# Reading mutations in an antibody against a MoaD/ThiS family protein

The target is a MoaD/ThiS family protein from Candidatus Verstraetearchaeota: MGKVTVKFYQDIRDAAGVPSVEIEIEGPTPLTFFLENLAGRFERLKPLLGSLQTERAAAIVLVNGRAPIPISSAVLVGGEEISILPMVEGG

The starting binder is an antibody Fv: VH: EVQLQESGPSLVKPSQTLSLTCSVTGDSITIDIDNWIRKFPGNKLEYMGYIVGENYTRYNPSLESRISITRDTSKNQYYLQLNSVTTEDTATYFCARVSLYTRRHYWGQGTTLTVSS VL: QAVVTQESALTTSPGETVTLTCRSSTGAVTTSNHANWVQEKPDHLFTGLIGGTSRRLPGVPARFSGSLIGDKAALTITGAQTEDEAIYFCALYDGTVWVFGGGTKLTVL

This is the structural model for those sequences.
């Protein structure tokens, strides 16, 4: 059993309605599957979260401060902190 | 309060590599976007690029073959490396941080670099 | 890259409303360009004012507002103050990085 913490920033935080959420996972979970499940919990984030596996991603995803490149390369095992950041807030 | 300070050489010869450091004090707790901007003689600004987290970078396409931005979170510093400089790289270089938690923007005081033989 | 064009200079008086504009060579400025406005005072004192077209950054006086007017991004100062004399830059996001305009020198006298 393991917990994954998701932190939301800027407009993404506003759409989520909370600054963070903890989600339990039952074993090794591909990040992409985790994000699909997260989209089911946060309806206002569905378009954004659906974009993350495309070339038109609207957000940056960090796992423990590092971007997985590609995003499909990450597998969560519990204890990770996921940060979801807007792509265009730089500058 | 949060302060940014640029440091590095004031003079570099053509074809060499410029290396600058941005030191940040007063804030190291949140996820931030760390930027480099330069101001040329004649008051033109150019956005150079940014780093988020340990490894997510985006660069101005005009510089992409020569630029590298990195960070060391343990020192609360981030870095600019610009390869193969020419006299056209003479400018005042600024670091700037965007706090994604507070939405505040912080600018350094700038450091002037001259590229000359 | 786009060319971002601003008025080179504008003059106003204390208490007056002045609007600075920011135009892109590639077409109309939209919210997708996330216009930013930055103030520069001597010596190299940069202060962010507006992000995301119209979002006033924390600590910025309420007299500053950002908008789209026609095909341009705009910074409006409602009731200009003498301390607002400065150079104002806009930056437009092109999908990868920001492109700065040439800056507008605002004189308040």

The antibody sits over target strand residues Y9, I60 and L85, and loops carrying Q10, G65 to A67 and V88 to G90. Antibody residues are marked heavy or light and numbered sequentially along each chain; unmarked residues are the target's.

Nothing here comes from an experiment: structures and binding effects alike are model predictions. Each mutant is built on and compared with the template, the best design so far.

## Heavy I31R and I33R

Heavy I31 rests against Y9 and L85, and heavy I33 against E89. Would two arginines tighten or loosen the grip?

Result: Neither, the model suggests, so the template stays. Heavy R31 keeps both contacts and adds a salt bridge to E81, while heavy R33 hydrogen-bonds to the P86 and M87 backbone. The cost of burying charges may offset these gains.

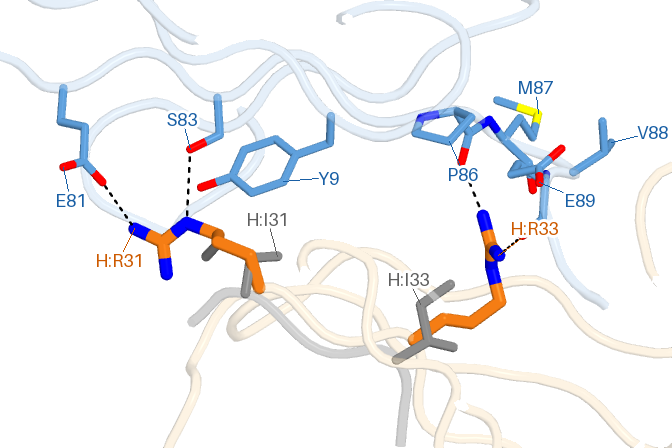
Heavy I31R and I33R, old side chains gray and new orange, with target Y9, E81, P86 and M87 in blue. Throughout, dashed lines are the polar contacts of just the one model drawn; the text goes by what most predictions agree on, which may be fewer bonds.

## Heavy Y101R

Heavy Y101 only grazes Y9, Q10 and R13. How does arginine here alter recognition?

Result: Predicted recognition is unchanged, and the mutation is dropped. The arginine finds no lasting partner, so one marginal side chain probably replaces another.

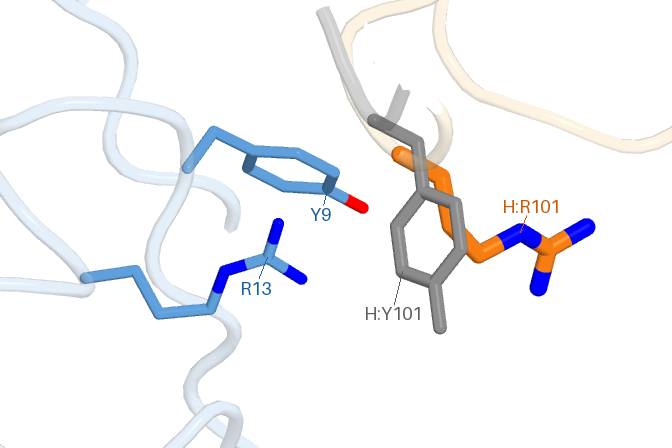
Heavy Y101R with target Y9 and R13.

## Heavy N55K and R103W

Heavy N55 lies against R66 and A67, hydrogen-bonding to the latter's backbone. Heavy R103 hydrogen-bonds to Q10 and pairs with D11. What should we expect from lysine and tryptophan, respectively?

Result: Binding is likely much impaired, and the template stays. The model cannot place this antibody reliably. Lysine might be repelled by R66, or tryptophan might crowd Q10, but neither mutation is tested alone.

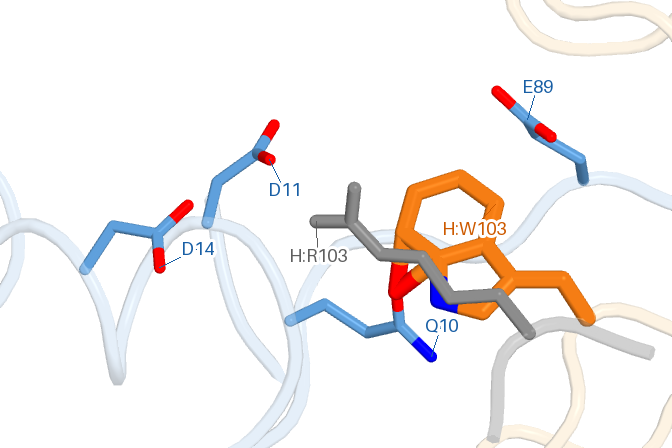
Heavy R103W with target Q10, D11, D14 and E89.

## Heavy E54K and L100V

Heavy E54 forms a salt bridge with R66 and a backbone hydrogen bond with G65. Heavy L100 nestles against Y9, Q10 and L85. What do a charge reversal and a shorter side chain do to affinity?

Result: Predicted affinity falls sharply, and both are discarded. No dependable structure emerges, so repulsion from R66 and poorer hydrophobic packing remain conjectures.

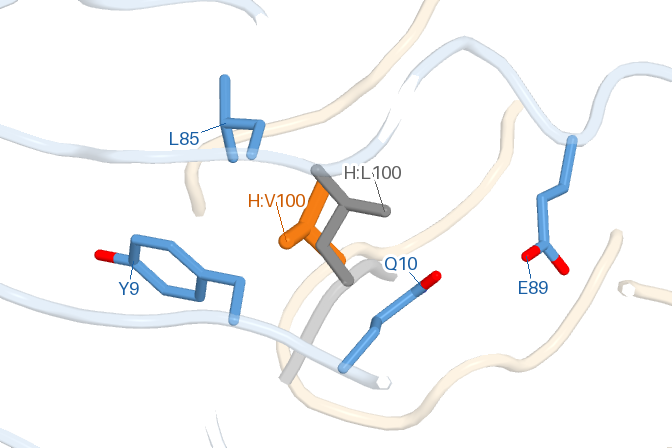
Heavy L100V with target Y9, Q10 and L85.

## Heavy Y56R

Heavy Y56 covers I60 and A67. Does arginine compromise binding?

Result: No, predicted binding matches the template, which stays. Arginine touches the same residues, its hydrocarbon stem perhaps standing in for the ring.

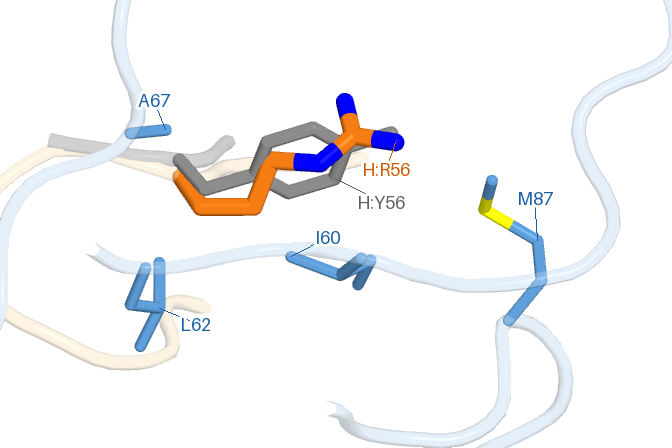
Heavy Y56R with target I60, L62, A67 and M87.

## Heavy Y56F and Y101E

Heavy Y56, on I60 and A67, loses its hydroxyl, while heavy Y101, skimming Y9, Q10 and R13, becomes glutamate. True or false: this mutant binds less well than the template?

Result: False; it is predicted to bind far better and becomes the template. Heavy F56 keeps its contacts and adds M87, while heavy E101 forms a salt bridge with R13 on a target helix. A less polar ring plausibly suits the hydrophobic patch, and an acid complements R13 as tyrosine and arginine cannot. Their individual shares are unknown.

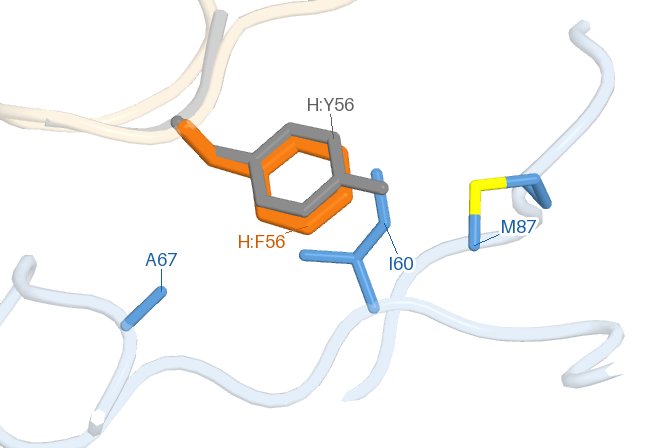
Heavy Y56F with target I60, A67 and M87.

## Heavy G53T and light R55K

Heavy G53 brushes L62 and G65. Light R55 pairs with E89 and hydrogen-bonds to the G90 backbone. Would threonine and lysine tighten or loosen the grip?

Result: Loosen it greatly, by prediction, so neither is kept. Heavy T53 bonds to the G65 backbone, but heavy E54 loses its own bond there. Light K55 leaves E89 for D11 and D14. Either rearrangement could be responsible.

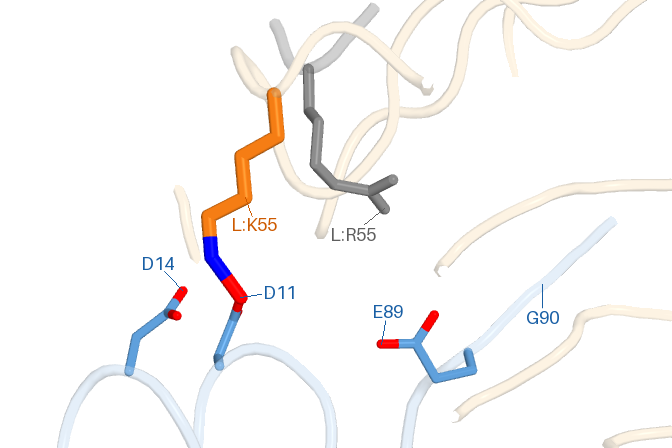
Light R55K with target D11, D14, E89 and G90.

## Heavy V98H and light Y93S

Heavy V98 leans on E89, and light Y93 on V88. How do histidine and serine alter recognition?

Result: Modelled recognition is about the same, and the template stands. Histidine adds a hydrogen bond to E89, and serine still reaches V88. The new bond may merely replace one with water.

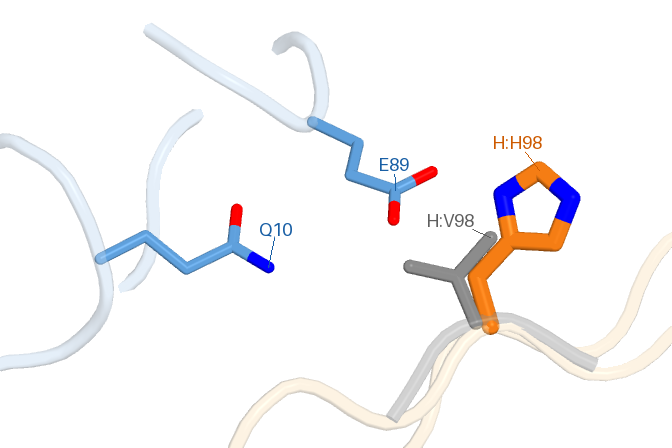
Heavy V98H with target Q10 and E89.

## Heavy I33F

Heavy I33 contacts E89. What is the expected outcome of phenylalanine here?

Result: Binding is likely improved, and this mutant becomes the template. The ring meets I60, M87 and V88, while heavy R58 gains contact with M87 and heavy L100 with E89. A better hydrophobic fit may outweigh the salt bridges that heavy R103 loses with D11 and D14, though no single new contact need be essential.

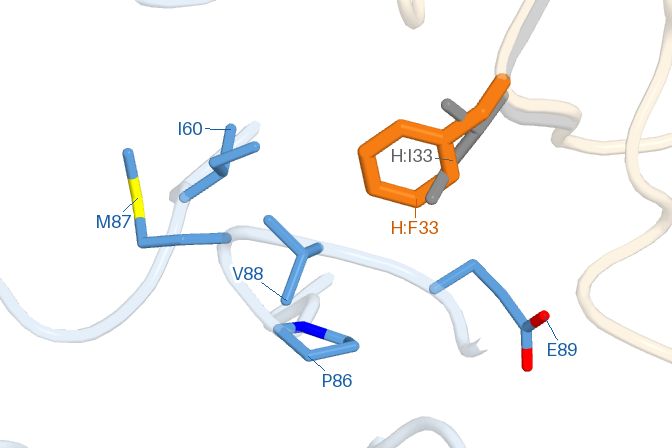
Heavy I33F with target I60, M87, V88 and E89.

## Heavy R58N and R103K

Heavy R58 touches M87, and heavy R103 touches Q10. What effect do asparagine and lysine have on affinity?

Result: None is discernible in the prediction, so the template stays. Asparagine loses M87, and lysine only skims Q10 and E89, suggesting that neither arginine's packing matters much here.

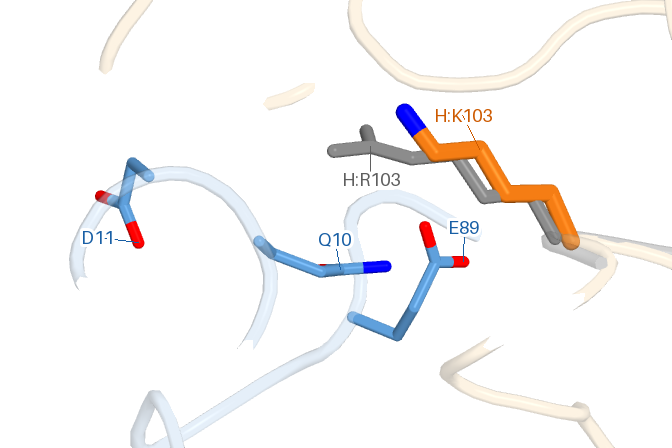
Heavy R103K with target Q10, D11 and E89.

## Heavy R58V and light Y93F

Heavy R58, beside M87, shrinks to valine, and light Y93, against V88, sheds its hydroxyl. Does this compromise binding?

Result: No, computed binding matches the template, which is retained. Valine scarcely reaches M87, while phenylalanine preserves the V88 contact, so the hydroxyl seems dispensable.

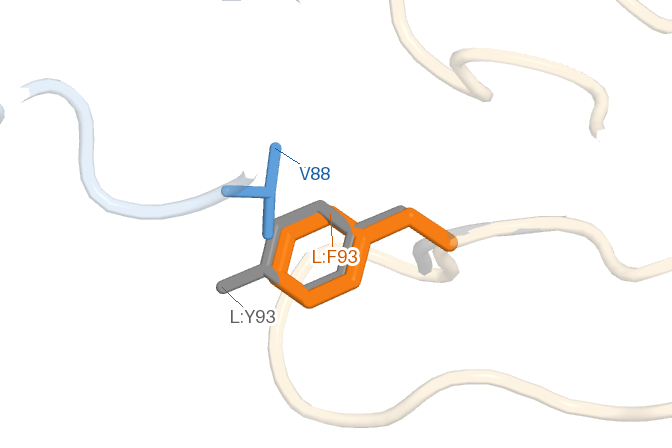
Light Y93F with target V88.

## Light H34L and W98Y

Light H34 and light W98 both press on V88. True or false: leucine and tyrosine in their places weaken binding?

Result: False; the mutant is expected to bind about as well, and the template stays. Leucine shifts to G90, while tyrosine keeps V88 and hydrogen-bonds to the E89 backbone. Heavy-chain packing lost at I60 and E89 may cancel any benefit.

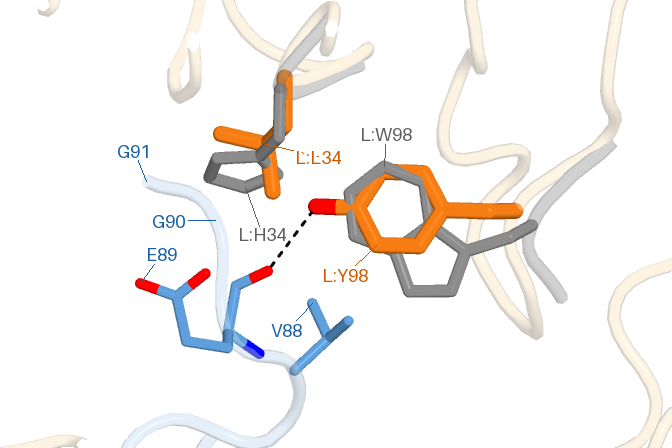
Light H34L and W98Y with target V88, E89 and G90.

## Light G51L

Light G51, a framework residue, makes no persistent contact with the target. Would leucine tighten or loosen the grip?

Result: Loosen it, the model predicts, so glycine stays. Leucine finds no stable partner either, while heavy F33 loses M87 and V88, and heavy R58 loses M87. A side chain this long may nudge the target loop out of place.

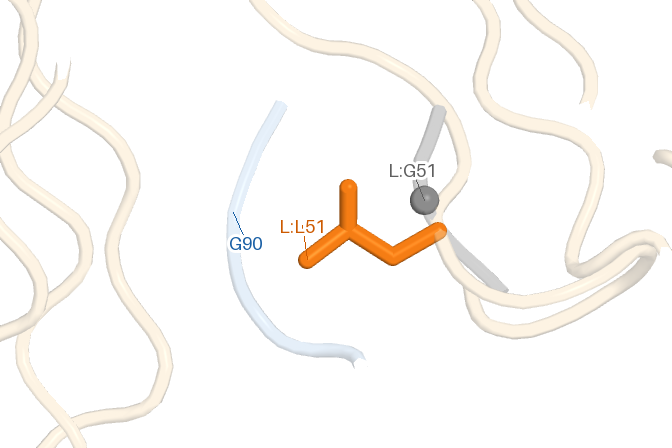
Light G51L with target G90.

## Heavy F33L and V52A

Heavy F33 sits against I60, M87 and V88, and heavy V52 against I60 and L85. How does shrinking both alter recognition?

Result: Predicted recognition is essentially unchanged, and the template stands. Both new side chains make only glancing contact, and light R55 loses its bridge to E89. The contacts do not explain this tolerance.

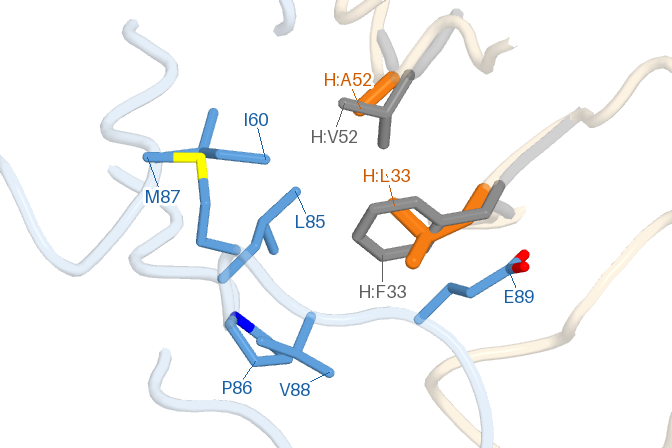
Heavy F33L and V52A with target I60, L85, M87 and V88.

## Light G51V

Light G51, still without a regular target partner, now becomes valine. What binding outcome should we expect?

Result: Likely comparable to the template, which stays. Valine reaches E89, and heavy H105 hydrogen-bonds to it, while light R55 and heavy L100 let go of it. Valine may fit where the longer leucine does not.

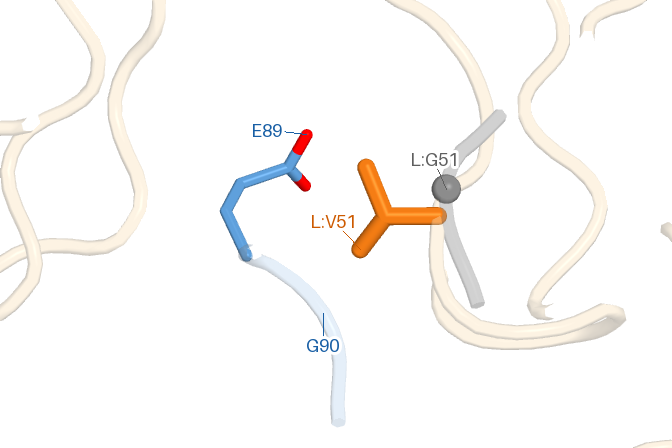
Light G51V with target E89 and G90.

## Heavy F33Y

Heavy F33, against I60, M87 and V88, gains a hydroxyl. What happens to affinity?

Result: Computed affinity shows no clear change, so phenylalanine stays. Tyrosine hydrogen-bonds to the P86 backbone and rests on V88 and E89, apparently an even trade for packing against I60 and M87.

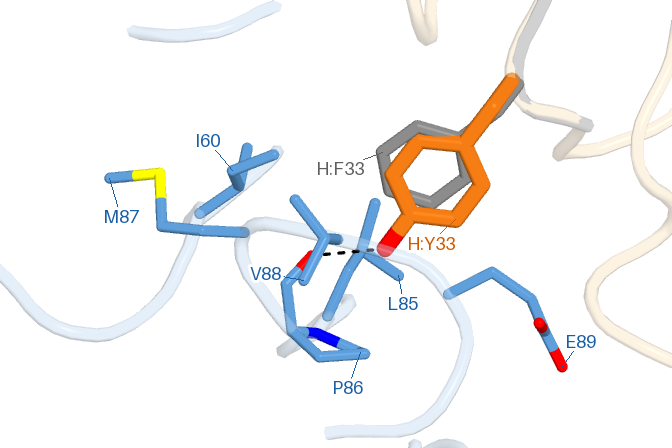
Heavy F33Y with target I60, P86, M87, V88 and E89.

## The resulting design

The best design carries heavy I33F, Y56F and Y101E, and is predicted to bind far better than the start: VH: EVQLQESGPSLVKPSQTLSLTCSVTGDSITIDFDNWIRKFPGNKLEYMGYIVGENFTRYNPSLESRISITRDTSKNQYYLQLNSVTTEDTATYFCARVSLETRRHYWGQGTTLTVSS VL: QAVVTQESALTTSPGETVTLTCRSSTGAVTTSNHANWVQEKPDHLFTGLIGGTSRRLPGVPARFSGSLIGDKAALTITGAQTEDEAIYFCALYDGTVWVFGGGTKLTVL

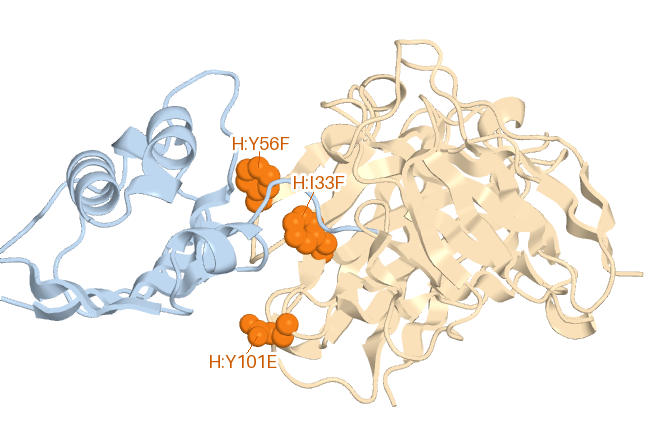
The final complex, target pale blue and antibody pale orange, with the mutated side chains as orange spheres.

## What this target wants

The predictions favor hydrophobic side chains over I60, A67, M87 and V88, supplied here by phenylalanines at heavy 33 and 56, with an acid at heavy 101 facing R13. Heavy F56 and heavy E101 are supported only as a pair. Heavy 33 also accepts tyrosine, or leucine alongside heavy V52A, so a ring is not essential.

Around these, the modelled interface uses heavy I31 and heavy L100 on Y9 and L85, acidic heavy E54 and polar heavy N55 on the G65 to A67 loop, and basic light R55 at E89. Heavy 58 and the light residues around V88 tolerate the substitutions tried.

The predictions disfavor leucine at light 51 and three pairs: heavy N55K with heavy R103W, heavy E54K with heavy L100V, and heavy G53T with light R55K. Each pair alters heavy 53 to 55, so although the partner mutations may be to blame, the cautious choice is to preserve that stretch and keep positive charge away from R66.